# Tuning a minibinder against an HD domain protein

The target was an HD domain protein from Eubacteriales.

Target sequence: MIEAITLKMIQHSQGNRHDIQHFLKVWVYARTIGLAEKLNDEKQKILEIAALCHDIACPFCRQKDGRALGEDQEREGAKMIPAFLAEFNLTPGEIERIAYLVGHHHHPESIDDLDYQILIEADYLVNADEAGYELNAIVVFGKPFFRTTTGKQILKEMYFKEGAQ

Starting binder: MTESDLTDEELAALEKLDKAIGSGGRYTFGVSLAKTRKFNDDFLRRRNYSPRTARRVWLVFRRRVLRYRRRRRRRR

The predicted pose of the binder on its target:
Amino acid sequence: MIEAITLKMIQHSQGNRHDIQHFLKVWVYARTIGLAEKLNDEKQKILEIAALCHDIACPFCRQKDGRALGEDQEREGAKMIPAFLAEFNLTPGEIERIAYLVGHHHHPESIDDLDYQILIEADYLVNADEAGYELNAIVVFGKPFFRTTTGKQILKEMYFKEGAQ
Amino acid sequence: MTESDLTDEELAALEKLDKAIGSGGRYTFGVSLAKTRKFNDDFLRRRNYSPRTARRVWLVFRRRVLRYRRRRRRRR
Repeated sequence: MIEAITLKMIQHSQGNRHDIQHFLKVWVYARTIGLAEKLNDEKQKILEIAALCHDIACPFCRQKDGRALGEDQEREGAKMIPAFLAEFNLTPGEIERIAYLVGHHHHPESIDDLDYQILIEADYLVNADEAGYELNAIVVFGKPFFRTTTGKQILKEMYFKEGAQ
Repeated sequence: MTESDLTDEELAALEKLDKAIGSGGRYTFGVSLAKTRKFNDDFLRRRNYSPRTARRVWLVFRRRVLRYRRRRRRRR
């Protein structure tokens, strides 16, 4: 199932290699954190699918407005999820949760469960590197919202060890 | 104040600040408004922007910061 959803997301990305690399990295971080935090199988499945699909609206928002703005992307993405995932063997409750995560993945204060927390940590790790967030900004704004032991350790290894840049 | 009130230089400064913090400022939720303003001012000062530019950028950026806080929930 995950491999089929991954291939559908790659096709959906319309040749945008940056978008493809982005959601693959978010998926690997989210999978790694979820497994290390011992997330149950149902939540792990929801998390990994949400990570792959979280930016589903980027191609749509760029076609419509010439860019993908965070709030518009979340809103449009949540609407796209049910039809996008309808062909896969997912329950309505699973699809609803994935749509919720996609629609809120940029709101760390709306975190209501560990799957949501892990998704936001994974997305931050990828965005911080891709966009070149300043280390001082990571210390001030990023570090305080990390909650998982695994996510904190990854952030520390990447940015706060002696010799890291 | 809104982005349309900023000069091109001030908009470029705001964009640099936004890129450094990430994602339109949504990650500022867990940090006091005072600490967020201090970061804004220090960030732009280090890049040789004037105190006036830093303040005008802050007035626009502050609106984004407050919007995320107000939108998210009722008091728990």

All structures and binding outcomes here were computed, not measured.

## 1. Lysine 19 to arginine, arginine 26 to histidine, arginine 67 to asparagine

In the starting binder, the first parent, Lys19 grazed target Ala131 and Tyr133, Arg26 leaned on target His106, and Arg67 made no lasting contact. The mutant's predicted binding was about preserved, and the parent stayed. His26 kept the His106 contact and hydrogen-bonded to its backbone, while the other two positions remained peripheral, which may explain the tie.

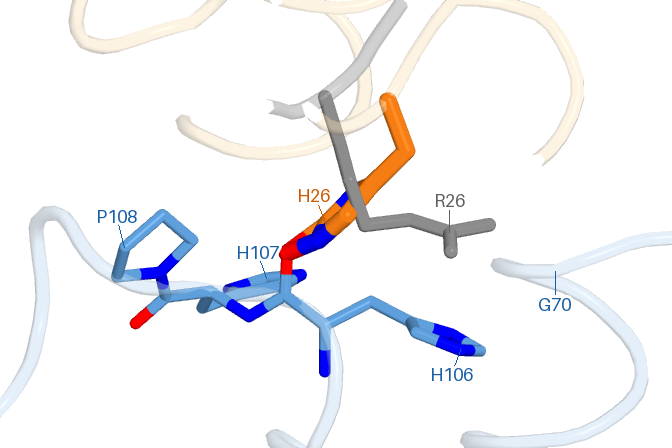
Arginine 26 (gray) to histidine (orange), with target His106, His107 and Pro108 in blue. Throughout, dashed lines are the polar contacts of just the one model drawn; the discussion ignores those that don't recur across predictions.

## 2. Tyrosine 68 to arginine

Binder Tyr68, in helix 4, only brushed target His107 and Glu109. The substitution was expected to strengthen the complex and was carried forward. Arg68 lay against target His107, hydrogen-bonding to it and to the His106 backbone. A long, flexible hydrogen-bond donor probably suited this polar loop better than a rigid ring.

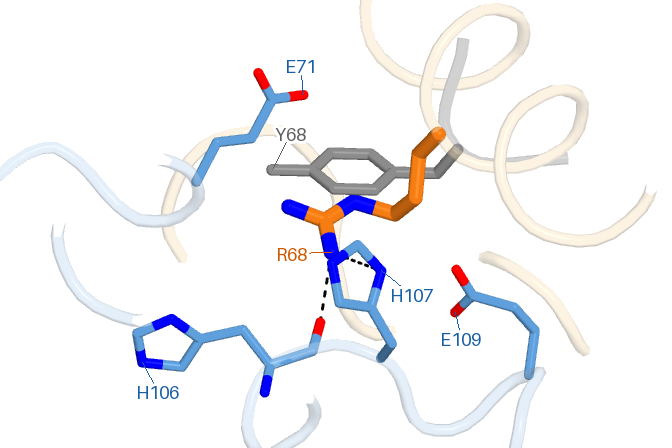
Tyrosine 68 to arginine, with target His106, His107 and Glu109.

## 3. Tyrosine 27 to valine

Binder Tyr27, in helix 2, rested against target Tyr124 and Tyr133 and hydrogen-bonded to Asn127. Introduced into the parent, valine produced a large loss in predicted binding. Val27 traded those partners for target Phe141, and was presumably too short to fill the ring's place.

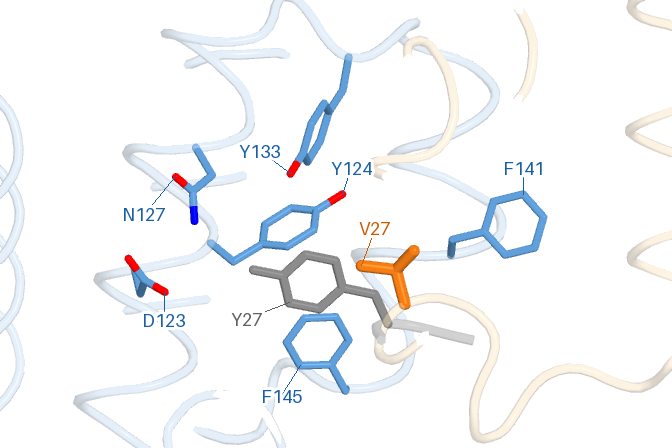
Tyrosine 27 to valine, with target Tyr124, Asn127, Tyr133 and Phe141.

## 4. Glycine 22 to tryptophan, arginine 26 to tyrosine, phenylalanine 39 to tryptophan

Binder Gly22 skimmed target Tyr133, Arg26 hydrogen-bonded to target His106, and Phe39 covered target Asn136, Ala137, Val140 and Phe141. Once the substitutions were in, modelled affinity was far lower. Trp22 reached target Asn127 and Tyr133, and Trp39 added a hydrogen bond to Asn136, but Tyr26 made none to His106. The binder shifted, breaking the backbone bond between its Ala20 and target Glu134. The combined bulk may have displaced it.

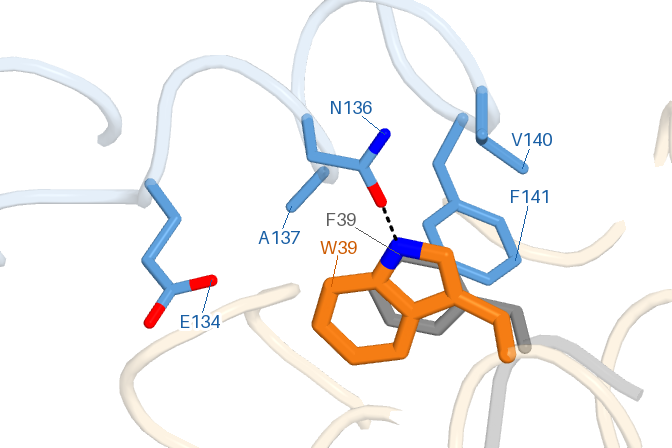
Phenylalanine 39 to tryptophan, with target Asn136, Ala137, Val140 and Phe141.

## 5. Glycine 22 to glutamine, arginine 71 to lysine, arginine 75 to glutamate

Binder Gly22 sat in a loop near target Tyr133, Arg71 formed a salt bridge with target Glu71, and Arg75 had no regular partner. With these substitutions, binding was predicted to be severely compromised. The mutant could not be placed reliably on the target, so no contacts explain the result.

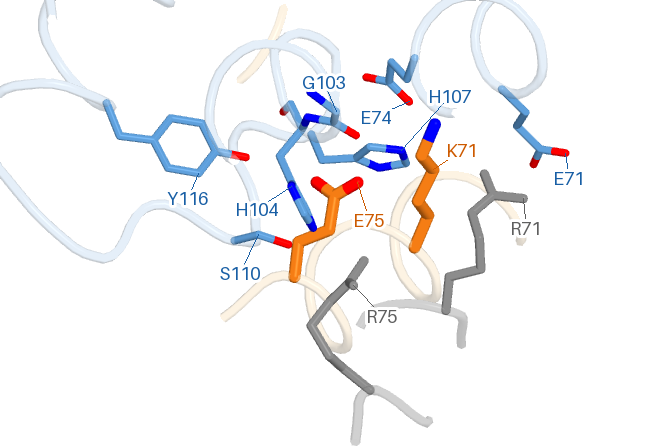
Arginine 71 to lysine and arginine 75 to glutamate, overlaid on the parent's pose near target Glu71, Glu74 and His107.

## 6. Serine 23 to methionine

Binder Ser23, in helix 2, had no consistent target contact. The mutant showed enhanced predicted binding and became the parent. Met23 reached target His106, and the binder moved, bringing Tyr27 onto target Phe145 and Arg72 onto target His107 while giving up some contacts with target Glu134 and Ala137. The longer side chain likely filled space that serine left empty.

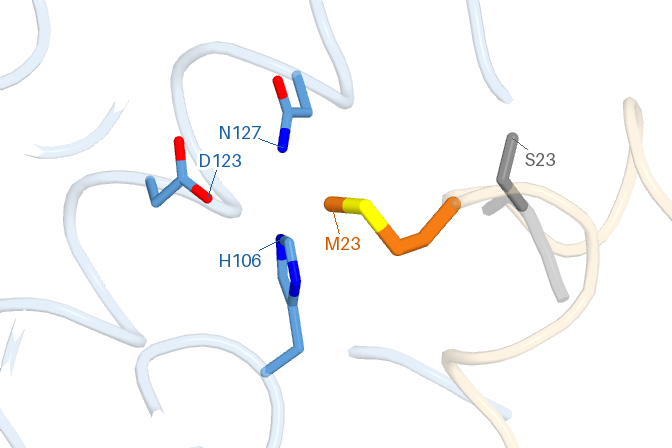
Serine 23 to methionine, with target His106, Asp123 and Asn127.

## 7. Methionine 23 to leucine

Binder Met23 lay against target His106. Leucine was expected to weaken the complex. It still touched His106, and contacts with target Glu134 returned, but binder Tyr27 lost its hydrogen bond to target Asn127. A branched side chain may fit here less easily than flexible methionine.

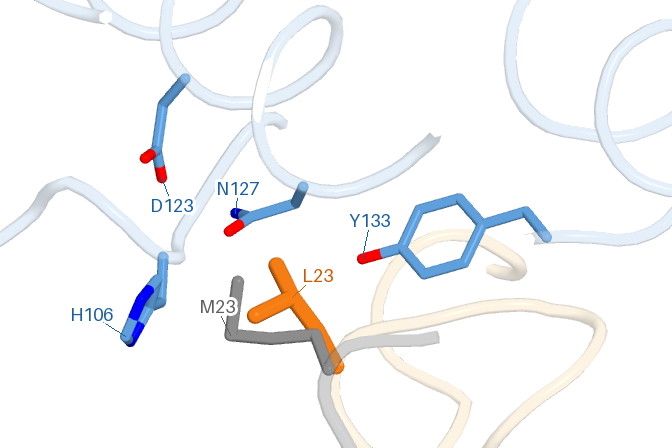
Methionine 23 to leucine, with target His106, Asn127 and Tyr133.

## 8. Glycine 25 to leucine, tyrosine 27 to phenylalanine, arginine 72 to tyrosine

Binder Gly25 had no stable contact, while Tyr27 touched target Tyr124, Asn127, Tyr133 and Phe145. Binder Arg72 met target His107 and formed a salt bridge with Glu109. Together, the substitutions produced a loss in computed binding. In a shifted pose, Phe27 settled among target Pro108, Ile120, Tyr124, Phe141, Gly142 and Phe145, Tyr72 rested on target Glu109, and Leu25 found no partner. The new packing apparently did not repay the lost polar bonds.

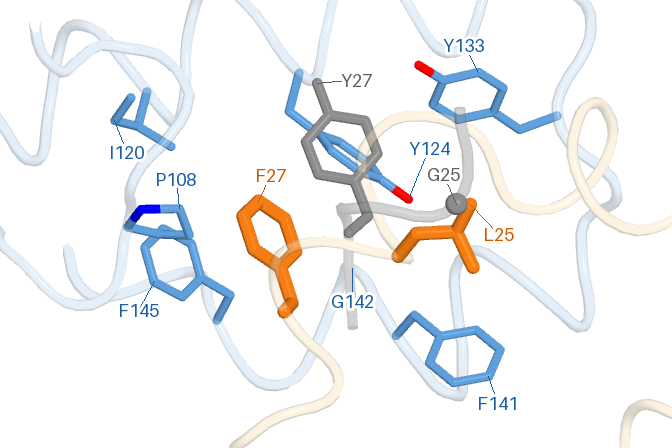
Tyrosine 27 to phenylalanine and glycine 25 to leucine, with target Ile120, Tyr124 and Phe145.

## 9. Tyrosine 27 to phenylalanine

This substitution removed only the hydroxyl of binder Tyr27, which had hydrogen-bonded to target Asn127. With it in the sequence, predicted affinity was lower. The ring left target Tyr133 for Ile120, Phe141 and Gly142, while binder Met23 picked up target Tyr124, Asn127 and Tyr133. In this parent, the hydrogen bond seemed worth more.

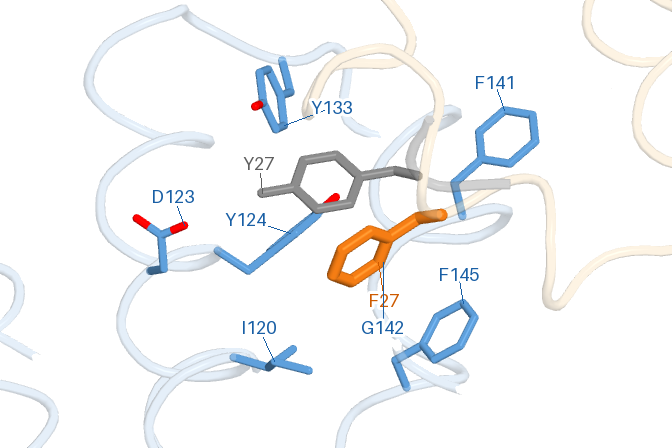
Tyrosine 27 to phenylalanine, with target Ile120, Tyr124, Tyr133 and Phe145.

## 10. Isoleucine 21 to alanine

Binder Ile21, in helix 1, pressed against target Phe141. The alanine mutant was a far weaker predicted binder than the parent. Ala21 still touched Phe141, but binder Met23 lost target His106. A methyl group probably buried too little of the Phe141 ring.

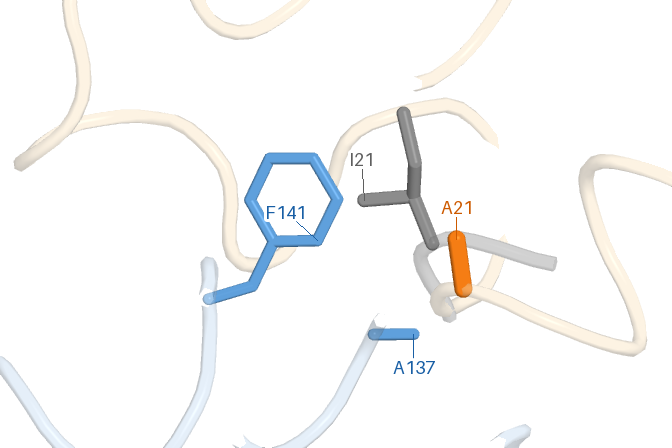
Isoleucine 21 to alanine, with target Ala137 and Phe141.

## 11. Arginine 72 to tyrosine

Binder Arg72, in helix 4, touched target His107 and paired with Glu109. Made alone, this substitution was predicted to compromise binding. Tyr72 lay on target Glu109 and Ser110 and hydrogen-bonded to the Glu109 backbone, seemingly a poor exchange for the salt bridge.

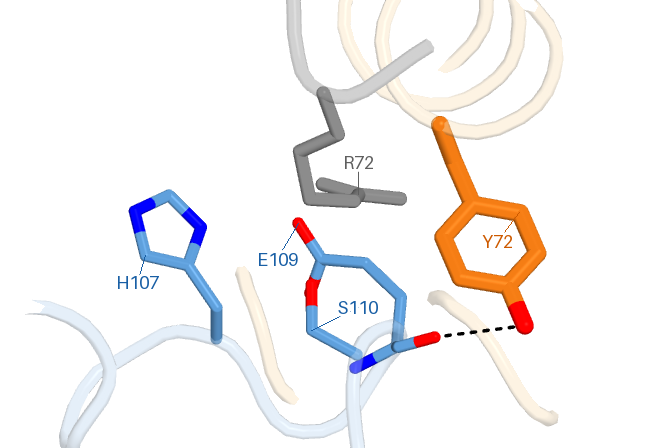
Arginine 72 to tyrosine, with target His107, Glu109 and Ser110.

## 12. Arginine 26 to tyrosine, phenylalanine 29 to histidine, arginine 72 to glutamate

Binder Arg26 hovered near target His106 and His107, Phe29 covered target His106 and Pro108, and Arg72 paired with target Glu109. The mutant's modelled binding was diminished. Tyr26 hydrogen-bonded to the target loop's backbone and His29 to Glu109, but Glu72 merely grazed His106. Reversing a charge near acidic Glu109 may have outweighed those gains.

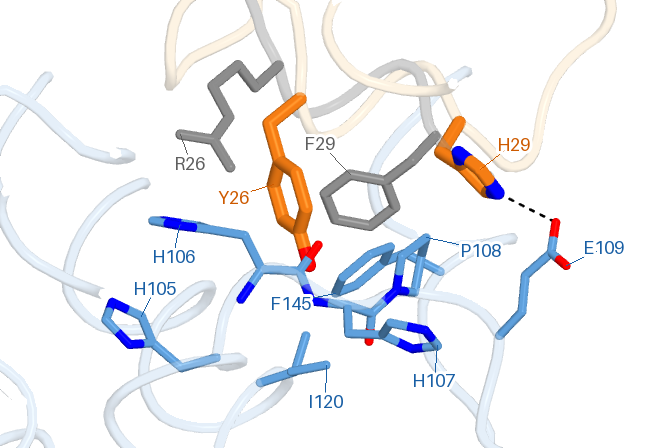
Arginine 26 to tyrosine and phenylalanine 29 to histidine, with target His106, His107, Pro108 and Glu109.

## 13. Tyrosine 27 to phenylalanine, glycine 30 to leucine, arginine 72 to tyrosine

Binder Tyr27 and Arg72 held their polar bonds to target Asn127 and Glu109, while Gly30, in helix 2, scarcely reached target Pro144. Introduced into the parent, the substitutions produced a large gain in predicted binding, and all were kept.

The binder repositioned. Leu30 covered target Pro144 and Phe145, and Phe27 nestled among target Pro108, Ile120, Tyr124, Gly142 and Phe145. Met23 moved onto target Asp123, Tyr124 and Asn127, and Tyr72 rested on target Glu109.

Phe27 and Tyr72 had fared worse separately, and also together with Leu25. Leu30 therefore plausibly completed a hydrophobic surface that made the rearrangement worthwhile, although it was never tried alone.

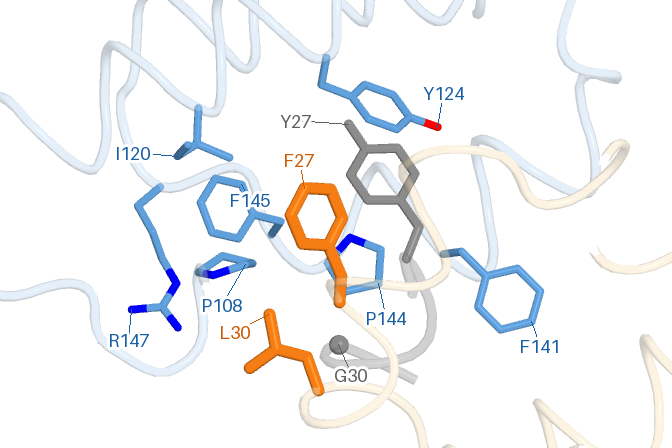
Tyrosine 27 to phenylalanine and glycine 30 to leucine, with the earlier binder overlaid on the mutant's pose beside target Ile120, Tyr124, Pro144 and Phe145.

## 14. Isoleucine 21 to alanine, threonine 28 to alanine, lysine 35 to glutamate

Binder Ile21 and Thr28 both contacted target Phe141, and Lys35 skimmed target Val140. Once these were replaced, computed affinity was far lower. The alanines still reached Phe141 and Glu35 stayed marginal, but binder Phe27, Leu30 and Val31 lost target Gly142, Pro144 and Phe141, respectively. Thinner packing around Phe141 was the likely cause, echoing mutant 10.

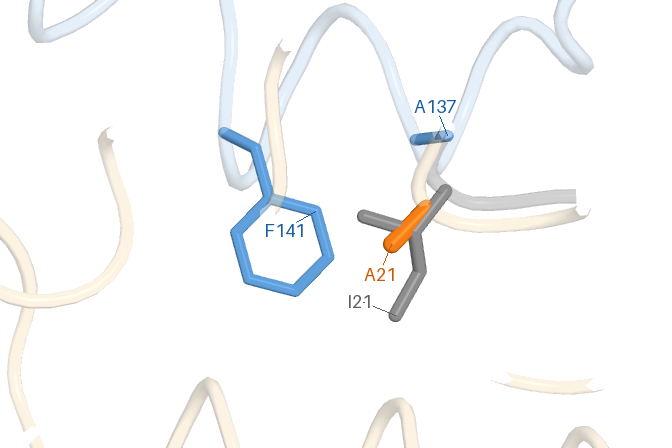
Isoleucine 21 to alanine, beside target Ala137 and Phe141.

## 15. Glycine 25 to leucine, asparagine 40 to leucine, threonine 53 to valine

None of these binder residues, in helices 2, 3 and 4, consistently touched the target. The mutant was predicted to bind comparably to the parent, which was retained. The new side chains also stayed clear, probably explaining why they mattered so little.

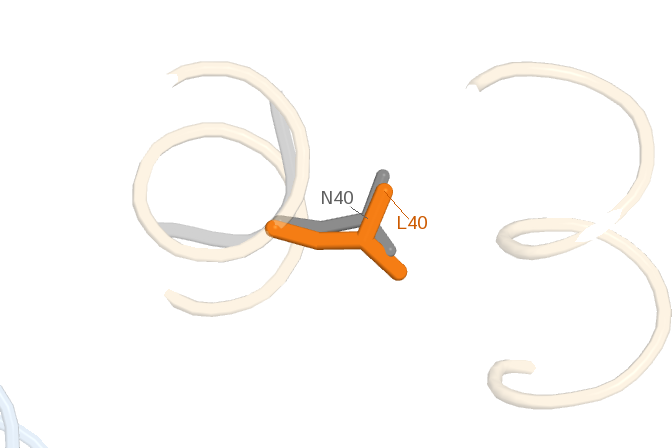
Asparagine 40 to leucine, with no target residue near enough to show.

## What this target wants

The best design was mutant 13, with a confidently modelled interface and far better predicted binding than the start. It carried Met23, Phe27, Leu30, Arg68 and Tyr72.

Final binder: MTESDLTDEELAALEKLDKAIGMGGRFTFLVSLAKTRKFNDDFLRRRNYSPRTARRVWLVFRRRVLRRRRRYRRRR

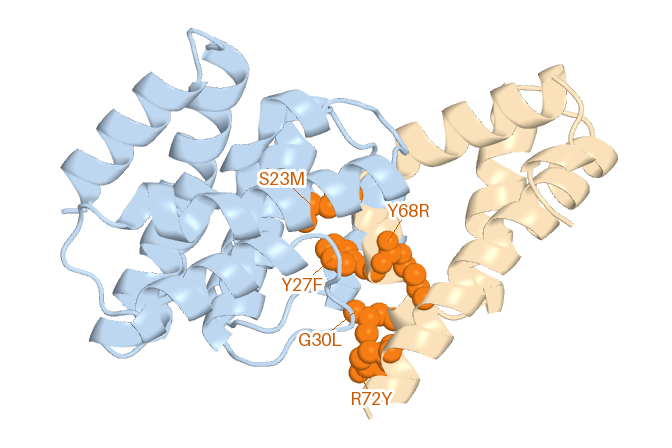
The final complex, with the target pale blue, the binder pale orange and the substituted side chains as orange spheres.

The predictions favored a hydrophobic centre. Binder Ile21, Thr28, Val31, Thr36 and Phe39 surrounded target Phe141, with a substantial nonpolar side chain preferred at 21. Position 23 favored flexible methionine, and position 27 an aromatic ring against target Tyr124 and Phe145. Phenylalanine beat tyrosine there only alongside Leu30 and Tyr72.

At the edges, the models favored positive charge: binder Arg46 and Arg47, never varied, paired with target Glu134, and binder Arg68 and Arg71 with target Glu109.

The predictions argued against shrinking binder positions 21 or 27, putting leucine at 23, or surrendering polar bonds at 27 or 72 without added packing at 30. Both mutants replacing Gly22 fared far worse, though each carried other substitutions. Hydrophobic residues added away from the interface brought no predicted benefit.